Our target was a putative bacterial aspartate-semialdehyde dehydrogenase.

Here is its sequence: MKQVGIVGWRGMVGSVLLQRMIEENDFDDITAHFFSTSSAGAPGPVINGRSDRLKDANSLSALAEMDIIITCQGGDYTKAIYPALINHGWQGYWIDAGFGAADG

And here is the minibinder we started from: SREERLRRRLEELIYRTLPLALKEAMRGNRDIVRQLMRGYKRMMSEYARGMKEKALRGHERFLREIKEEIARQ

Computed backbone of the complex, before any changes:
Amino acid sequence: MKQVGIVGWRGMVGSVLLQRMIEENDFDDITAHFFSTSSAGAPGPVINGRSDRLKDANSLSALAEMDIIITCQGGDYTKAIYPALINHGWQGYWIDAGFGAADG
Amino acid sequence: SREERLRRRLEELIYRTLPLALKEAMRGNRDIVRQLMRGYKRMMSEYARGMKEKALRGHERFLREIKEEIARQ
């Protein structure tokens, strides 16, 4: 089962993505992990009646456990984290949904 | 308003693009995922720069084309 990390899920793009994923039953076929830059350890979103603790979005080891990462956090986060994750040898899929001015 | 209509179209295209990218990533279609995210980034950048109708129309066409490519697999 694919491990899917979701970063920045509370913003406009992320909240709307989660609603659509619930409606389409996209969580049925994945193991979802929710990450936060500021609130690691707090309760994550409720998905199908279940909730888990938010993981640290700055932890390369936690991120590297994911097969797919969807980030809605924005360009600054991607610029900081994605190259470091690739330098660790990560070969997963990075889906950057961020809506930001720094989109380099 | 016109601005509200454009924002709703953007939101719809976000919804249609990101779940598709997730699905294709789960299938291991790396080239398709790469293409989807390149198109998405182009749409978001053009929209942010004020070329909103061009961005939305171009991405709608792009999505039709890439869905046809996916269907041929």

Every structure and binding effect I describe, however plausible, was computed rather than measured.

## Trial 1: A21V

We began in the binder's first helix, where A21 rested against target I95, with the mutation A21V. Predicted binding by this variant trailed that of the starting design, which remained the current lead.

Valine still touched I95, but contacts shifted elsewhere: binder E11 and I14 picked up target V16, while binder L22 lost target I70. The branched side chain may have nudged the helix out of position.

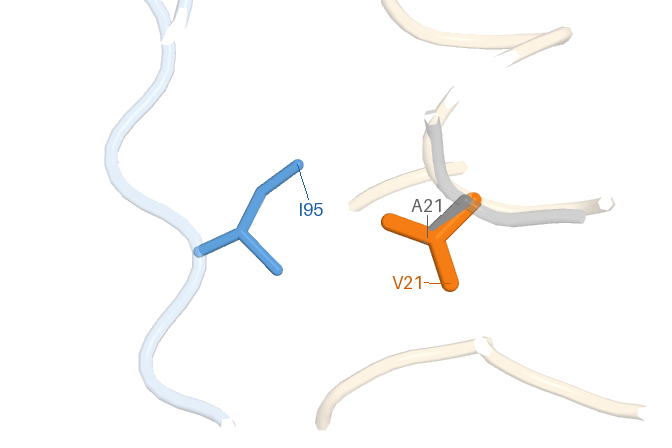
A21V beside target I95, with the old side chain in gray, the new one in orange and the target in blue. These views use one predicted model apiece and draw its polar contacts as dashes; the text follows the consensus of the predictions, so the two can differ.

## Trial 2: L10F

Earlier in that helix, L10 only grazed target F99. With L10F, predicted affinity improved, and this variant became the current lead.

Phenylalanine lay against both M12 and F99 of the target. A flat ring may suit these hydrophobic loop residues better than leucine does, though one substitution could not establish that the added contacts caused the gain.

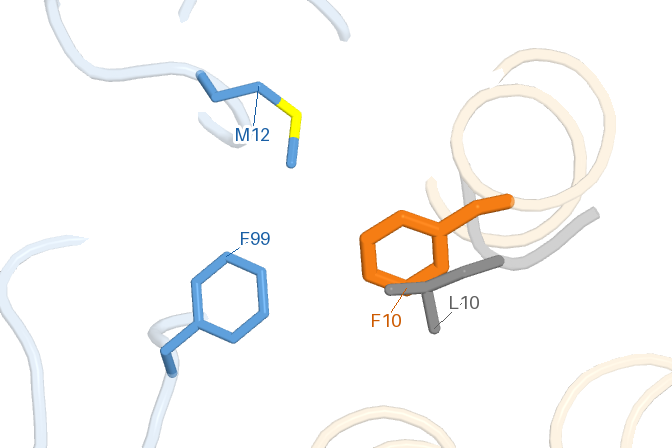
L10F with target M12 and F99.

## Trial 3: L18Q

Next came L18Q, at a first-helix leucine that sat against target L17 and A97. The prediction flagged a large loss of affinity.

Glutamine reached the same two residues, so the likely trouble was chemistry. A polar amide in a greasy site gives up hydrogen bonds to water and may get little back.

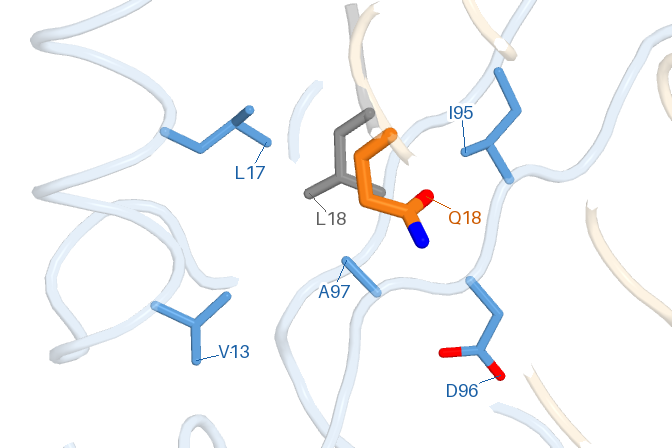
L18Q among target V13, L17, I95, D96 and A97.

## Trial 4: E68A

E68A took us to the binder's third helix, where the glutamate had no lasting contact with the target. Modelled binding resembled that of the current lead, and the mutation was not kept.

Alanine made no stable contact either. This position probably lay too far from the interface for its charge to matter.

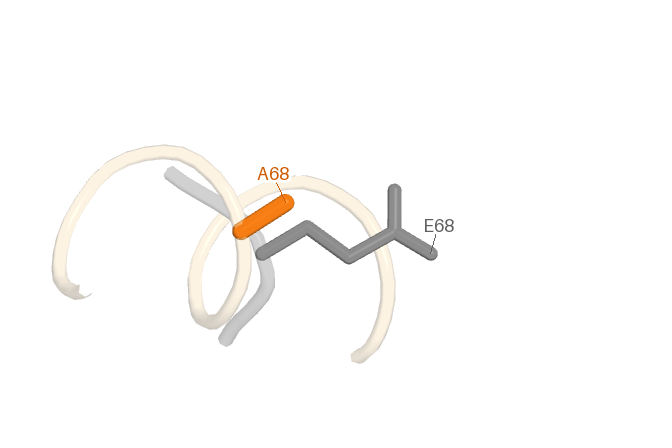
E68A, with no target residue near enough to be drawn.

## Trial 5: M44A

In the binder's second helix, M44 leaned on target F99. For M44A, computed affinity declined steeply from the current lead.

Alanine still touched F99, while binder K41 lost target A101 and binder I14 gained target V16 and L17. Methionine's long, flexible side chain can cover much more of an aromatic ring than a methyl group can, and that coverage was probably what mattered.

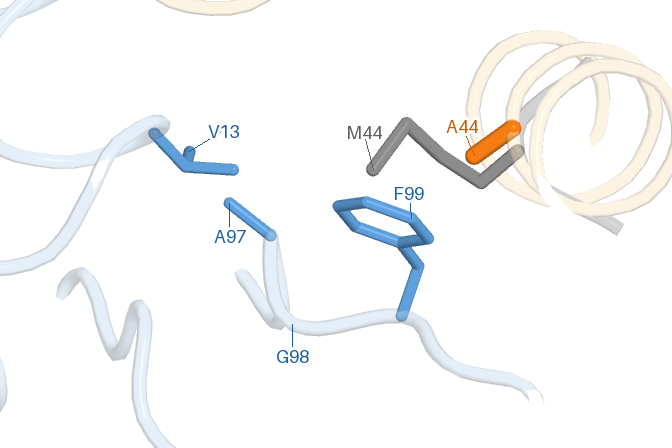
M44A with target V13, A97, G98 and F99.

## Trial 6: L22I

Back in the first helix, L22 nestled among V4, I68 and I70 on the target's strands. L22I moved just one branch of the side chain. Predicted binding fell far behind that of the current lead.

Isoleucine touched target I70 and I95, and the whole binder shifted, with its F10 leaving target F99 and its I14 leaving target V13. Since the two side chains are equal in size and similarly greasy, shape was the likely cause.

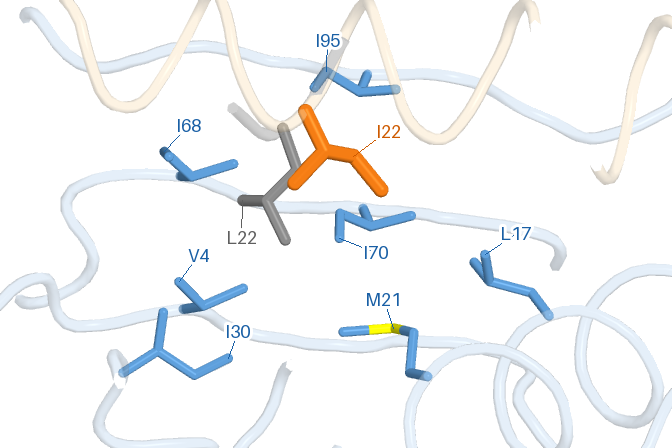
L22I among target residues including V4, I68, I70 and I95.

## Trial 7: F10H

F10H replaced the binder phenylalanine that lay against target M12 and F99. Predicted affinity showed no real departure from the current lead, so phenylalanine stayed.

Yet histidine held no steady contact with the target, and binder I14 lost target V13. That should make us cautious about crediting the earlier gain to packing on M12 and F99. Both side chains have flat rings, but the contacts did not explain why they fared alike.

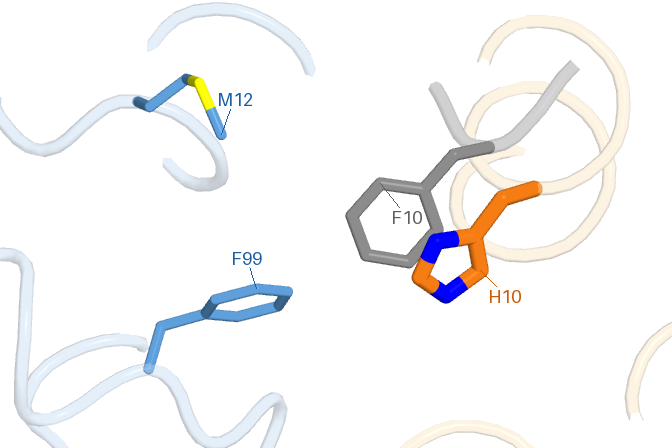
F10H with target M12 and F99.

## Trial 8: L18M

L18M returned us to the binder leucine beside target L17 and A97. This mutation was flagged for a predicted loss of affinity.

Methionine kept both partners and also reached target I95. Staying hydrophobic probably made it less costly than glutamine, while leucine's compact branch may have fitted better than a flexible chain. Touching more residues did not guarantee a better result.

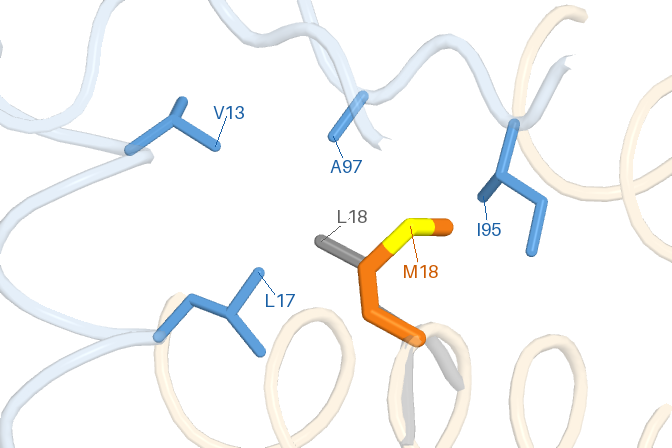
L18M with target V13, L17, I95 and A97.

## Trial 9: A25K

Near the end of the first helix, A25 was tucked against target I68 and Y93. Binding by the A25K variant was predicted to trail the current lead by a wide margin.

Lysine touched the same pair, and binder K23 gained a salt bridge to target D26. But hydrogen bonds disappeared between the binder's G28 backbone and target Y93, and between binder R30 and the target's Q91 backbone. A long, charged side chain probably prevented the close approach they needed.

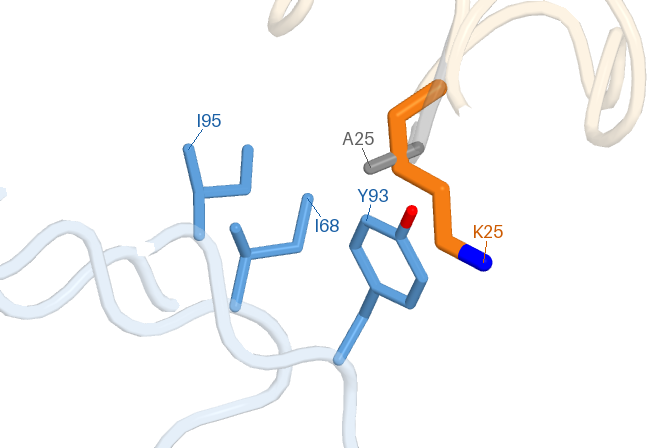
A25K with target I68, Y93 and I95.

## Trial 10: L22V

L22V shortened the binder leucine that spanned target V4, I68 and I70. Expected affinity declined from the current lead.

Valine retained only I70, presumably because it lacked the reach for the others. It cost less than the larger isoleucine had, so lost bulk could not be the whole story. Both branch right next to the backbone, which may suit this site poorly.

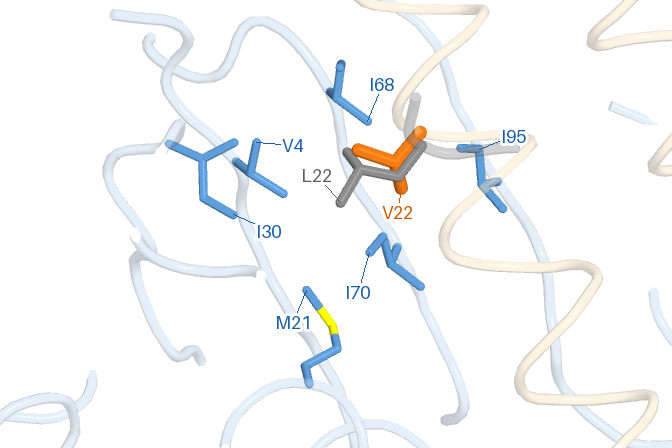
L22V among target residues including V4, I68 and I70.

## Trial 11: L22Y

L22Y put an aromatic ring in place of that same leucine, against target V4, I68 and I70. The calculation pointed to a loss of affinity.

Tyrosine kept V4 and I70, gave up I68, and extended to target M21 and D26. Along the helix, binder F10, I14 and L18 lost target F99, V13 and L17, respectively. Making room for the ring may have disturbed packing well beyond its own pocket.

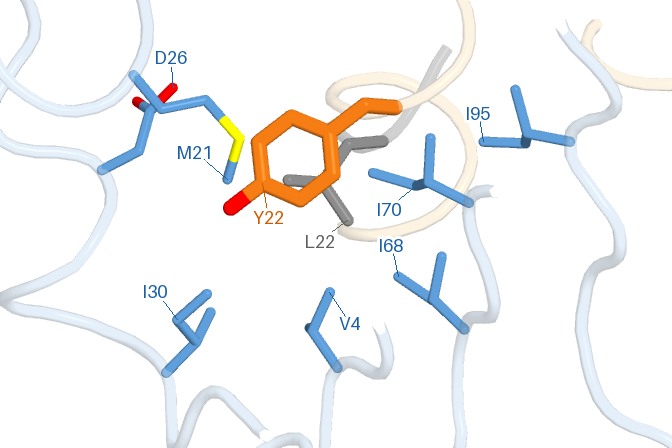
L22Y among target residues including V4, M21, D26, I68 and I70.

## Trial 12: V33A

In the second helix, V33 pressed against target Y93, and V33A trimmed it to a methyl group. Modelled binding lagged far behind that of the current lead.

Alanine still met Y93, and binder R34 gained a backbone hydrogen bond to that tyrosine. However, binder G28 lost its own, and binder A21 and A25 came away from target I95 and I68, respectively. Valine's bulk probably helped seat this end of the binder.

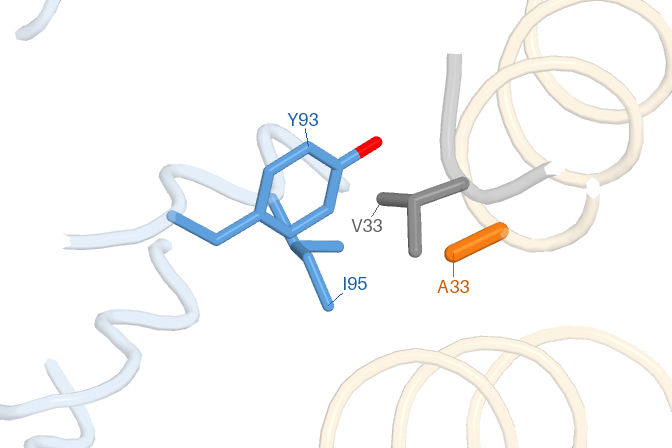
V33A with target Y93 and I95.

## Trial 13: M26Y

At the end of the first helix, M26 stretched across target K2, D29 and I30. For M26Y, predicted affinity dropped sharply from the current lead.

Tyrosine kept only K2. Binder K41 gained a salt bridge to target D96, but binder F10 lost target F99 and binder A21 lost target I95. A rigid, bulky ring may have been hard to accommodate without unsettling the wider interface.

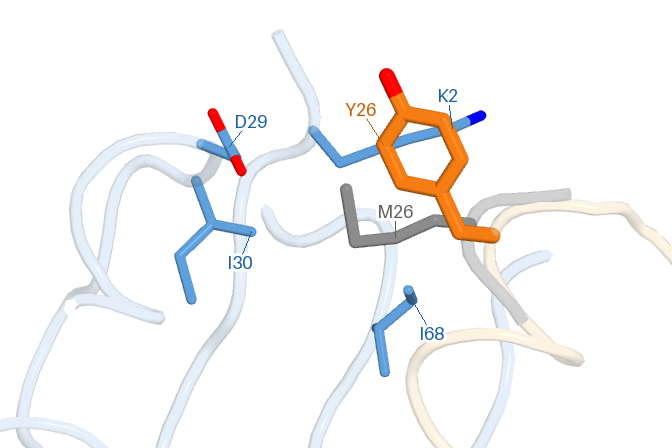
M26Y with target K2, D29, I30 and I68.

## Trial 14: A25G

A25G removed the binder methyl group that sat against target I68 and Y93. Here the prediction signalled a large affinity loss.

Glycine hardly reached either residue, and binder A21 and L22 lost target I95 and I70, respectively. Glycine probably left a gap, and it also tends to loosen helices. Taken with the lysine result, this suggested a snug site with room for about an alanine.

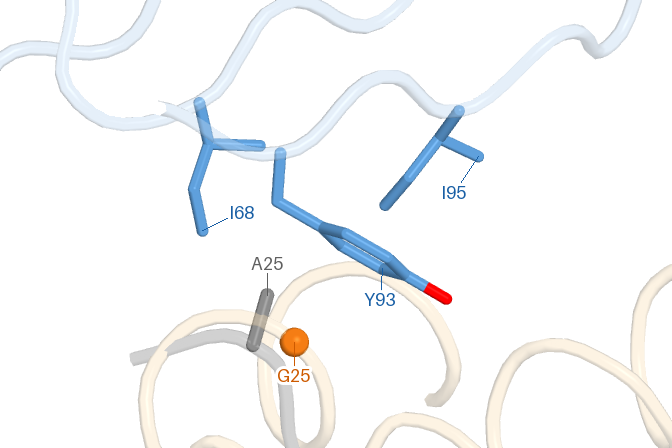
A25G with target I68, Y93 and I95.

## Trial 15: M26A

M26A cut back the binder methionine lying over target K2, D29 and I30. Computed binding fell short of that of the current lead.

Like tyrosine, alanine touched only K2, and binder F10 and A21 again lost target F99 and I95. The penalty was smaller, perhaps because a small side chain was easier to accommodate than a ring.

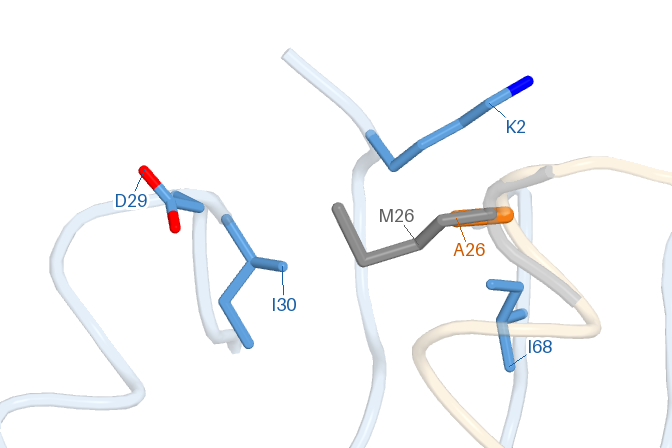
M26A with target K2, D29, I30 and I68.

## Trial 16: L18R

L18R placed arginine where the binder's leucine met target L17 and A97. Predicted affinity showed a large decline from the current lead.

Arginine kept both contacts, but binder I14, P19 and L22 lost target V13, L17 and V4, respectively. Burying a charge on this hydrophobic surface was probably expensive, in keeping with both polar replacements faring worse than methionine.

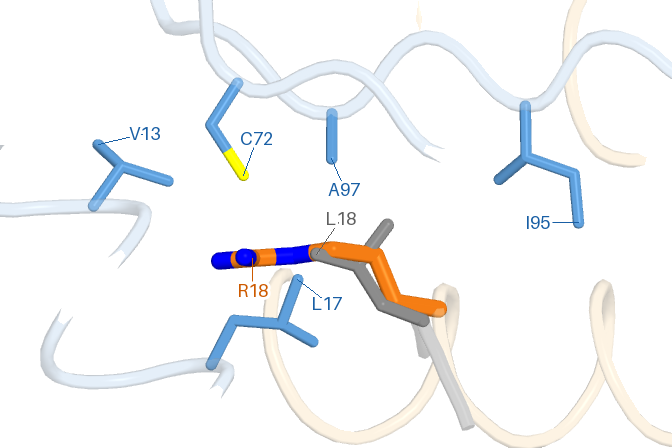
L18R with target V13, L17, C72, I95 and A97.

## Trial 17: P19A

Within the binder's first helix, P19 rested on target L17. P19A was flagged for a predicted gain in affinity, and this variant, still carrying L10F, became the current lead.

Alanine no longer met L17 and only brushed target D26, so its own contacts did not explain the gain. Proline lacks the backbone hydrogen that a helix uses for hydrogen bonding. Replacing it may have allowed a more regular helix that presented its neighbors better.

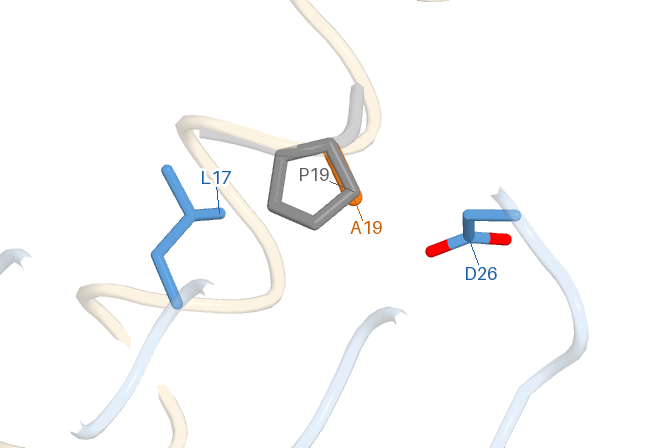
P19A with target L17 and D26.

## Trial 18: M26E

In the current lead, binder M26 still lay across target K2, D29 and I30, and M26E made it acidic. Predicted binding resembled that of the current lead, so methionine stayed.

Glutamate touched only K2, just as tyrosine and alanine had, so losing D29 and I30 could not alone explain their penalties. Its negative charge may have compensated near the lysine, although no salt bridge appeared. This variant also carried P19A, which complicates the comparison.

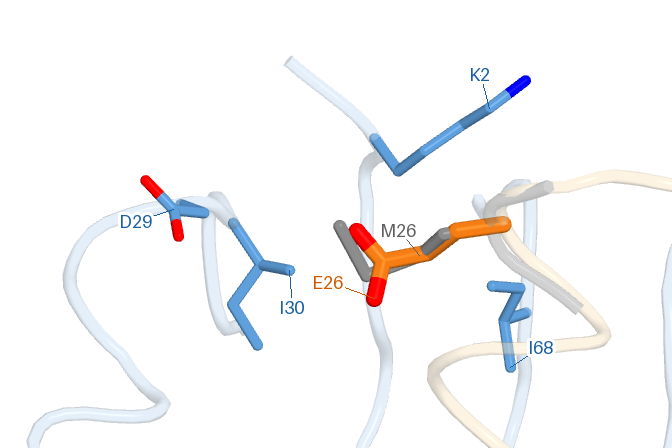
M26E with target K2, D29, I30 and I68.

## What this target wants from a binder

The best design carried L10F/P19A, and its predicted binding was far better than that of the starting design, with a confidently modelled interface.

Here is its sequence: SREERLRRRFEELIYRTLALALKEAMRGNRDIVRQLMRGYKRMMSEYARGMKEKALRGHERFLREIKEEIARQ

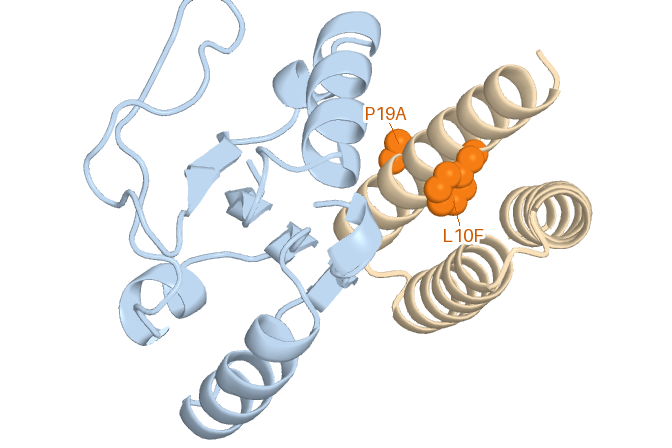
The whole final complex, with the target in pale blue, the binder in pale orange and the L10F/P19A side chains as orange spheres.

So what did the predictions favor? Above all, they favored closely fitted hydrophobic side chains. On the binder's first helix, that meant leucine at 18 against target L17 and A97, leucine at 22 among target V4, I68 and I70, and small alanines at 21 and 25. On the second, it meant valine at 33 against target Y93 and methionine at 44 against target F99.

Around that core, the binder's G28 backbone hydrogen-bonded to target Y93, binder R30 and Y40 bonded to the target's backbone, and binder E12 formed a salt bridge with target R20, though no trial tested these positions directly. The predictions preferred alanine to proline at binder position 19 and phenylalanine to leucine at 10, where histidine did about as well. Position 26 accepted methionine or glutamate.

On the binder, they disfavored polar residues or methionine at 18, a different size or branching at 22, valine at 21, lysine or glycine at 25, tyrosine or alanine at 26, and trimming 33 or 44 to alanine.